User: A phenylalanine on one of the target's helices offers its ring to the binder, in a site that mixes greasy side chains with aspartates. The target is a polymerase beta nucleotidyltransferase domain-containing protein from Candidatus Atribacteria bacterium RBG_16_35_8, and the binder is a nanobody.

Target sequence: MKATAVYKKREEEILDKIVSLLKEDIKPNRILLFGSRAVGKYNPGSDFDIAVDGKKIDVRRMRELKEKLEEVLGLHKVDIIFLESVDKEFENIILRRGKILYERCT

Starting nanobody: EVQLVESGGGLVQTGGSLRLSCTASGSLSSLISIGWYRQVPGTQYELVAGILKRDLISYEDSVKGRFTISRDNAKNTLYLQMNSLKPEDTGMYYCAGYGRDEPDKSWGQGTQVTVSS

How do they meet?

Reply: All structures and effects on binding here are a prediction model's judgments, not measurements. Numbering is sequential along each chain, not by an antibody scheme.

That ring is Phe90, covered by the binder's framework Leu47 and CDR2 residues Leu52, Leu56 and Ser58. The binder's Lys53 and Arg100 pair with target aspartates, while its Tyr37 and Lys105 hold the target's Asp87. Each step changes the parent, meaning the best design so far, and substitutions always name binder residues.

User: The first step is I57Y+S58P+P103S. In CDR2, Ile57 grazes the target's Ile93 and Ser58 rests on Phe90, while Pro103 in CDR3 brushes the target's Lys56 and Val59. What happens?

Reply: It scores far below the parent, and the model cannot place the binder reliably. Proline may distort the backbone at 58, but any of the substitutions could be responsible.

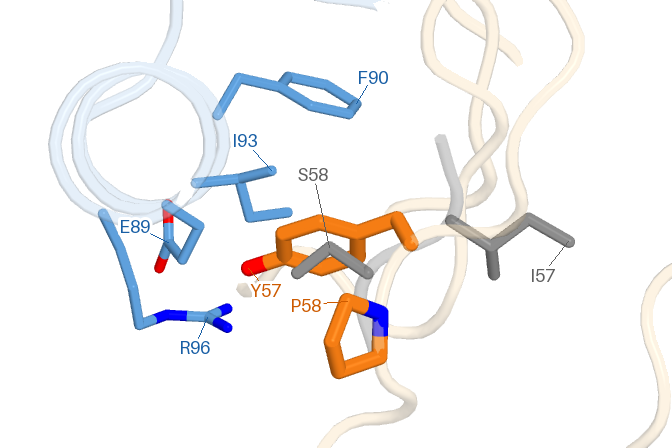
S58P and I57Y near the target's Glu89, Phe90 and Ile93, with old side chains gray, new ones orange and target residues blue. Here and below, any dashes link polar atoms that lie close in one sampled model; the text counts only contacts that most of the models share.

User: What about I51F+I57S+S58H? Ile51, also in CDR2, only skims Phe90.

Reply: The score is about level, so the parent stays. His58 lies against the target's Glu89 and Phe90, Ser57 makes no lasting contact, and Phe51 remains marginal. The extra bulk seems to add little.

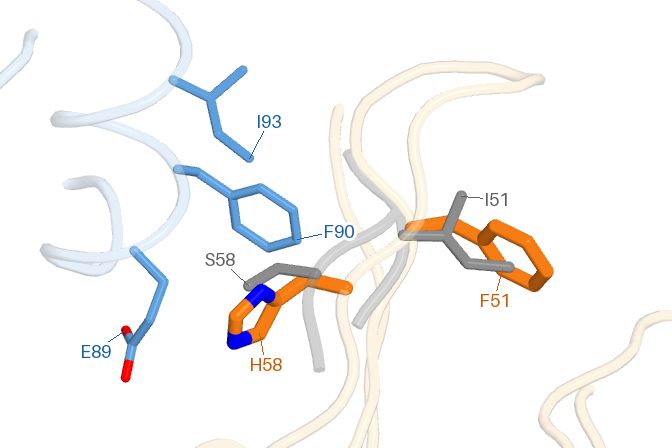
S58H and I51F beside the target's Glu89, Phe90 and Ile93.

User: And L52I, at a leucine lying on Phe90?

Reply: That is expected to hurt. Ile52 reaches the target's Phe34 and Ile94 as well as Phe90, while the binder's Ser58 shifts from Phe90 to Ile93. The contacts don't explain the decline, though branching nearer the backbone may fit less comfortably.

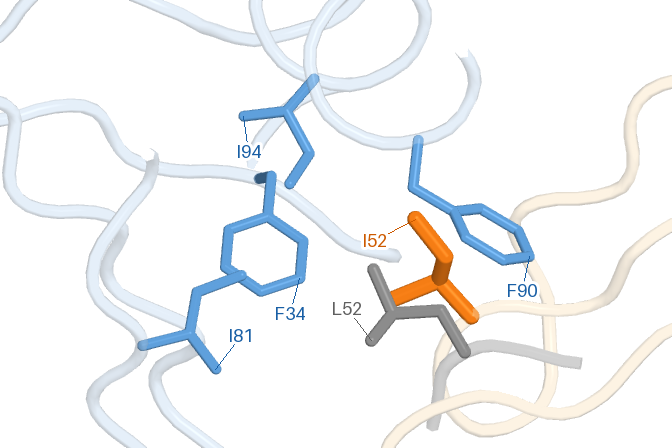
L52I among the target's Phe34, Ile81, Phe90 and Ile94.

User: I57L+S58G+Y98G changes the same CDR2 pair along with Tyr98, which leans on the target's Val86 from CDR3. How does it fare?

Reply: Far below the parent, with no dependable binding geometry. Glycines remove side-chain packing and loosen the backbone, which could account for it.

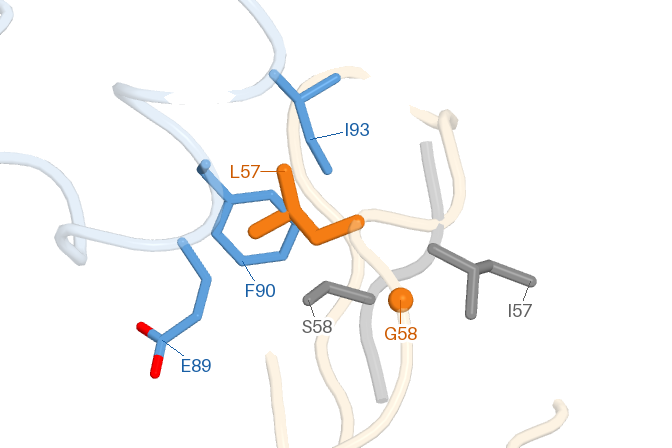
I57L and S58G, laid onto the parent's pose, near the target's Glu89, Phe90 and Ile93.

User: What does S33T do? Ser33, in CDR1, just brushes Phe90.

Reply: It is expected to help, and becomes the parent. Thr33 settles against the ring, probably because its added methyl fills a small gap. The binder's Leu52 also gains the target's Phe34 and Ile93, and its Arg100 pairs with the target's Asp47, although Ser58 leaves Phe90.

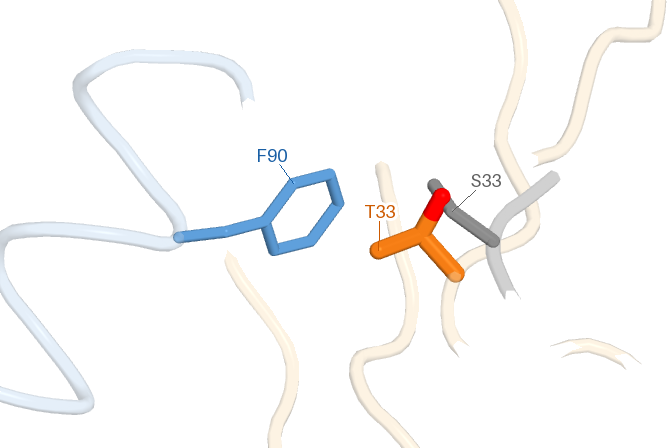
S33T next to the target's Phe90.

User: And I51L, where the isoleucine still only skims Phe90?

Reply: This scores below the parent. Leu51 is just as peripheral, so the interface offers no explanation. The cause may lie in the nanobody's own packing.

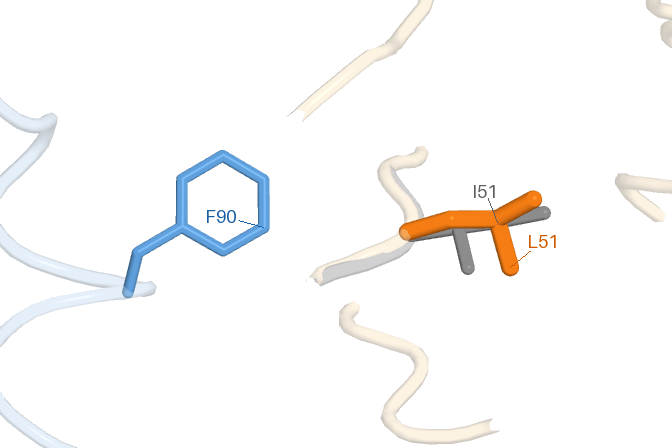
I51L near the target's Phe90.

User: Next is K53N+S58N+R100I. Lys53 forms salt bridges with the target's Asp47, Asp49 and Asp79. Arg100 shares Asp47 and Asp79, close to the target's Lys77, and Ser58 grazes Glu89 and Ile93.

Reply: The combination is expected to hurt badly, and no convincing complex emerges. Stripping positive charge from opposite the aspartates is a likely cause, though the substitutions cannot be separated.

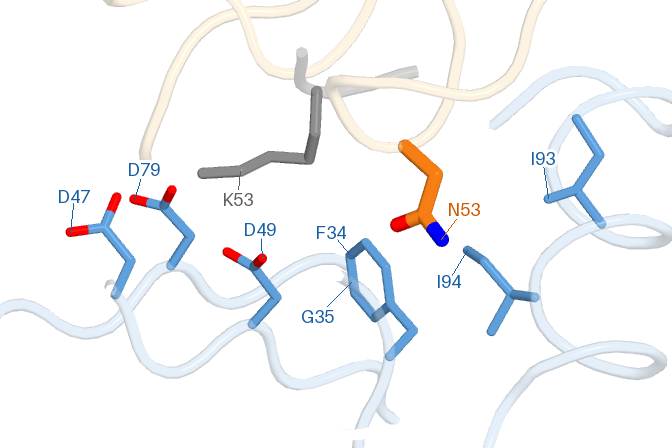
K53N, laid onto the parent's pose, facing the target's Asp47, Asp49 and Asp79.

User: What about R54P? This CDR2 arginine has no stable contact with the target.

Reply: It scores above the parent and is carried forward with S33T. Pro54 nestles against the target's Gly35 and Ser36. The binder's Ile32 gains Phe34, and its Tyr98 hydrogen-bonds to the backbone of the target's Ser85. Proline plausibly stiffens the loop while supplying a compact surface.

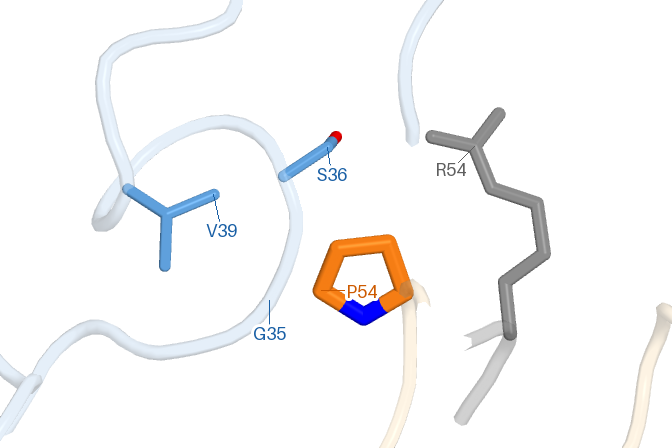
R54P beside the target's Gly35, Ser36 and Val39.

User: K53R swaps the lysine that bridges those aspartates. Does it matter?

Reply: The score hardly moves, and lysine stays. Arg53 pairs with the target's Asp49 and Asp79 but not Asp47, suggesting that either positive side chain serves.

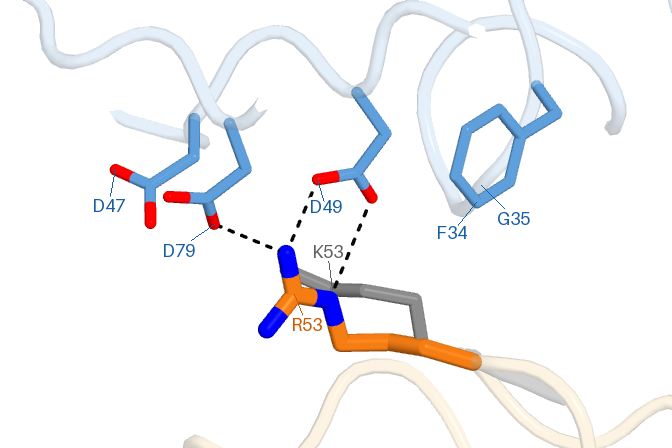
K53R near the target's Asp47, Asp49 and Asp79.

User: And G50D? This CDR2 glycine makes faint contact with Phe90.

Reply: It falls far below the parent, leaving the binder's placement uncertain. Aspartate probably forces both bulk and charge into a tight, greasy space.

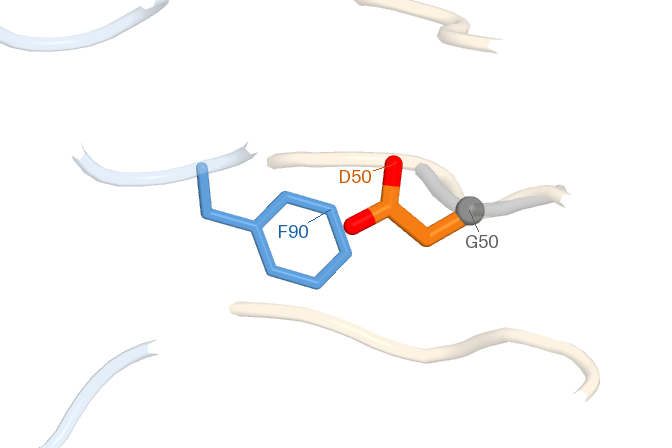
G50D, laid onto the parent's pose, by the target's Phe90.

User: What of P103L? Pro103 now rests on the target's Val59 and makes a backbone hydrogen bond to its Lys56.

Reply: No real change is predicted, so it is not kept. Leu103 retains that bond and spreads over the target's Lys56, Asp58, Val59, Met62 and Phe82. The binder's Arg100 loses a backbone hydrogen bond to the target's Lys66, which may offset the wider coverage.

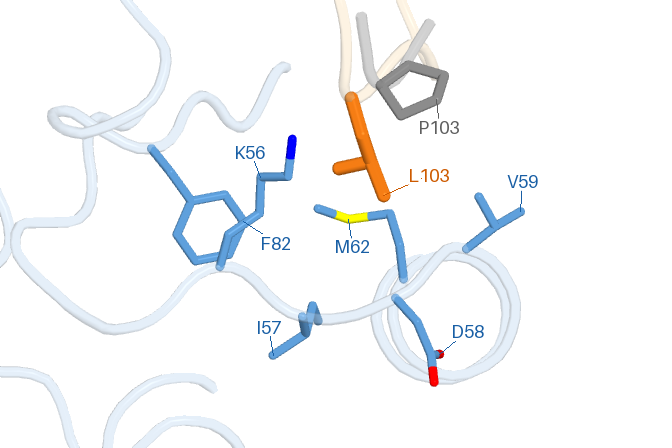
P103L among the target's Lys56, Asp58, Val59, Met62 and Phe82.

User: Consider I51A+S58N+R100I. Ile51 and Ser58 touch the target only lightly, while Arg100 binds its Asp47, Asp79 and Lys66.

Reply: A large drop is predicted. Ile100 still touches Asp79 but cannot form salt bridges. Asn58 meets Glu89, Ala51 stays peripheral, and the binder's Ile32, Leu52 and Leu56 each lose some packing. The missing charge is a reasonable suspect, though it is not isolated here.

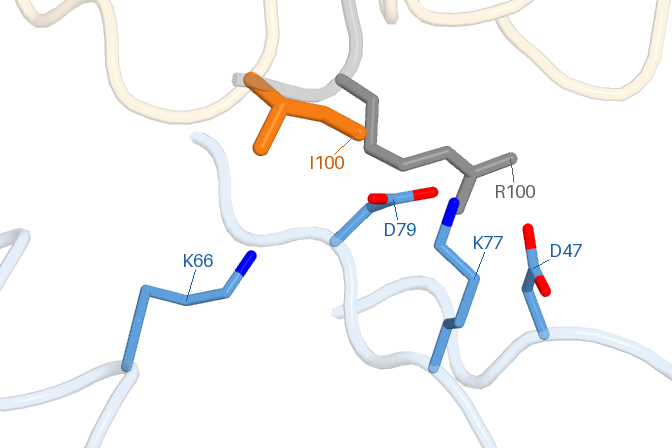
R100I near the target's Asp47, Lys66, Lys77 and Asp79.

User: How about K53R+Y98I+P103V? Lys53 holds the aspartates, Tyr98 contacts the target's Ser85 and Val86, and Pro103 its Lys56 and Val59.

Reply: Together they score above the parent, and all are carried forward. Arg53 pairs with Asp49 and Asp79. Ile98 fits against the target's Ile81, Ser85 and Val86, while Val103 touches Lys56 and Met62 and makes a backbone hydrogen bond to Ser85. Since K53R alone is neutral, the compact hydrophobic residues in CDR3 may drive the gain, but neither can be credited individually.

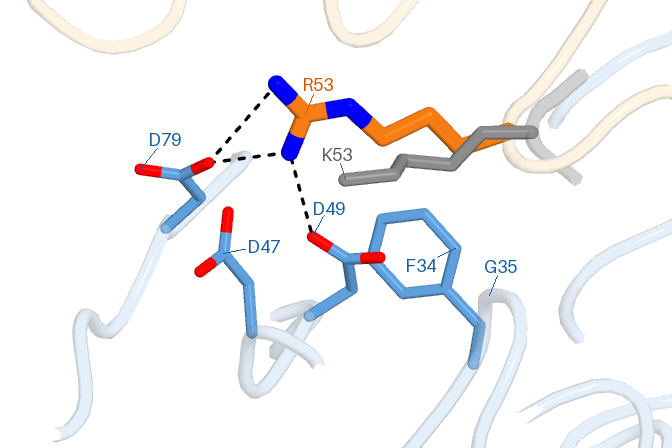
K53R with the target's Phe34, Asp47, Asp49 and Asp79.

User: R53T+S58H+I98S replaces that arginine and isoleucine, plus the serine grazing Glu89 and Ile93. What is the prediction?

Reply: It is expected to hurt. Thr53 touches the target's Phe34 but gives up the salt bridges, Ser98 has no consistent contact, and His58 meets Glu89. Lost charge pairing and lost hydrophobic packing may both contribute.

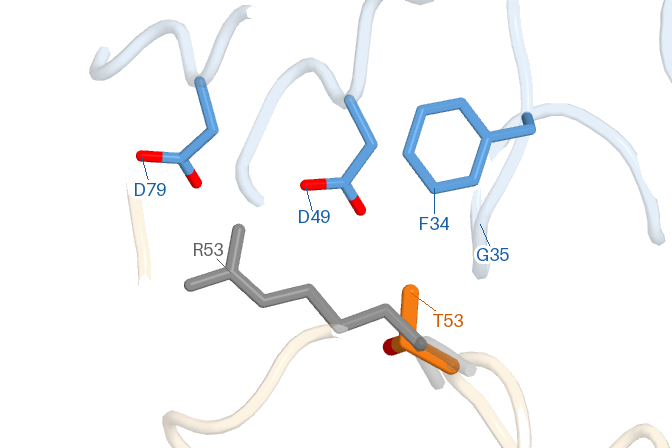
R53T near the target's Phe34, Asp49 and Asp79.

User: And R100W? Arg100 now pairs with the target's Asp79, lies close to its Lys66 and Lys77, and makes a backbone hydrogen bond to Lys66.

Reply: That scores far below the parent. Trp100 keeps only the backbone bond. The salt bridge and packing of arginine apparently outweigh any repulsion from the lysines, which would also fit the results with isoleucine here.

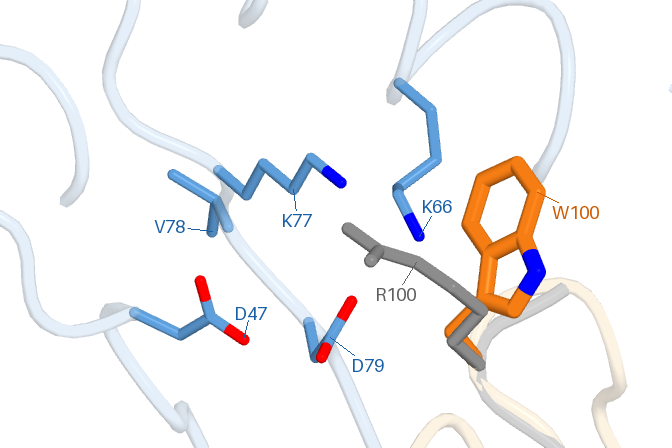
R100W among the target's Lys66, Lys77 and Asp79.

User: R53K+P54R+V103P restores starting residues. Arg53 holds Asp49 and Asp79, Pro54 sits on Gly35 and Ser36, and Val103 contacts Lys56, Met62 and Ser85. How does it compare?

Reply: It comes in below the parent. Lys53 regains the target's Asp47 and Pro103 packs broadly, but Arg54 finds no steady partner. The binder's Ile32 also leaves Phe34, and its Thr33 leaves Phe90. Losing Pro54 is a plausible cause, given its earlier benefit alone.

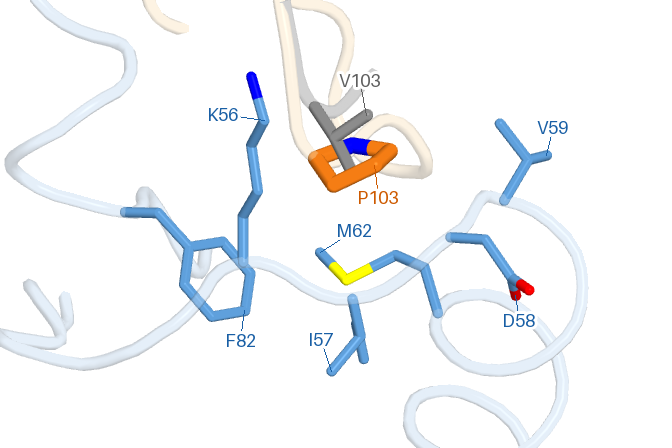
V103P near the target's Lys56, Val59, Met62 and Phe82.

User: Which design is best overall?

Reply: The one carrying S33T+K53R+R54P+Y98I+P103V. It scores far above the start, and its interface is predicted with confidence.

Final nanobody: EVQLVESGGGLVQTGGSLRLSCTASGSLSSLITIGWYRQVPGTQYELVAGILRPDLISYEDSVKGRFTISRDNAKNTLYLQMNSLKPEDTGMYYCAGIGRDEVDKSWGQGTQVTVSS

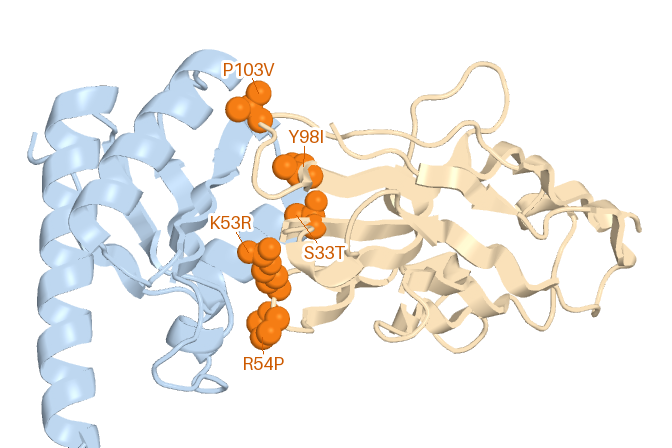
The whole final complex, with the target pale blue, the binder pale orange and side chains that differ from the start as orange spheres.

User: So what does this target want from a binder?

Reply: The predictions favor a close hydrophobic fit over the target's Phe90, Phe34, Ile93 and Ile94, supplied by the binder's Ile32, Thr33, Leu47, Leu52 and Leu56. They favor proline at binder position 54, against the target's Gly35 and Ser36. Compact, branched residues at 98 and 103 appear to suit the surface from Val86 to Met62, though that evidence comes from a combined step.

They also favor positive charge opposite the target's Asp49 and Asp79, with lysine or arginine at binder position 53 and arginine at 100. The binder's Tyr37 and Lys105 hold the target's Asp87, and its Asp101 and Asp104 pair with the target's Lys66 and Lys56, but these positions are untested.

The predictions argue against aspartate at 50, uncharged replacements at 53 or 100, and even the subtle swaps I51L and L52I. Proline or glycine at 58 is suspect too, though each appears only alongside other substitutions. Extra contacts alone do not reliably improve predicted binding.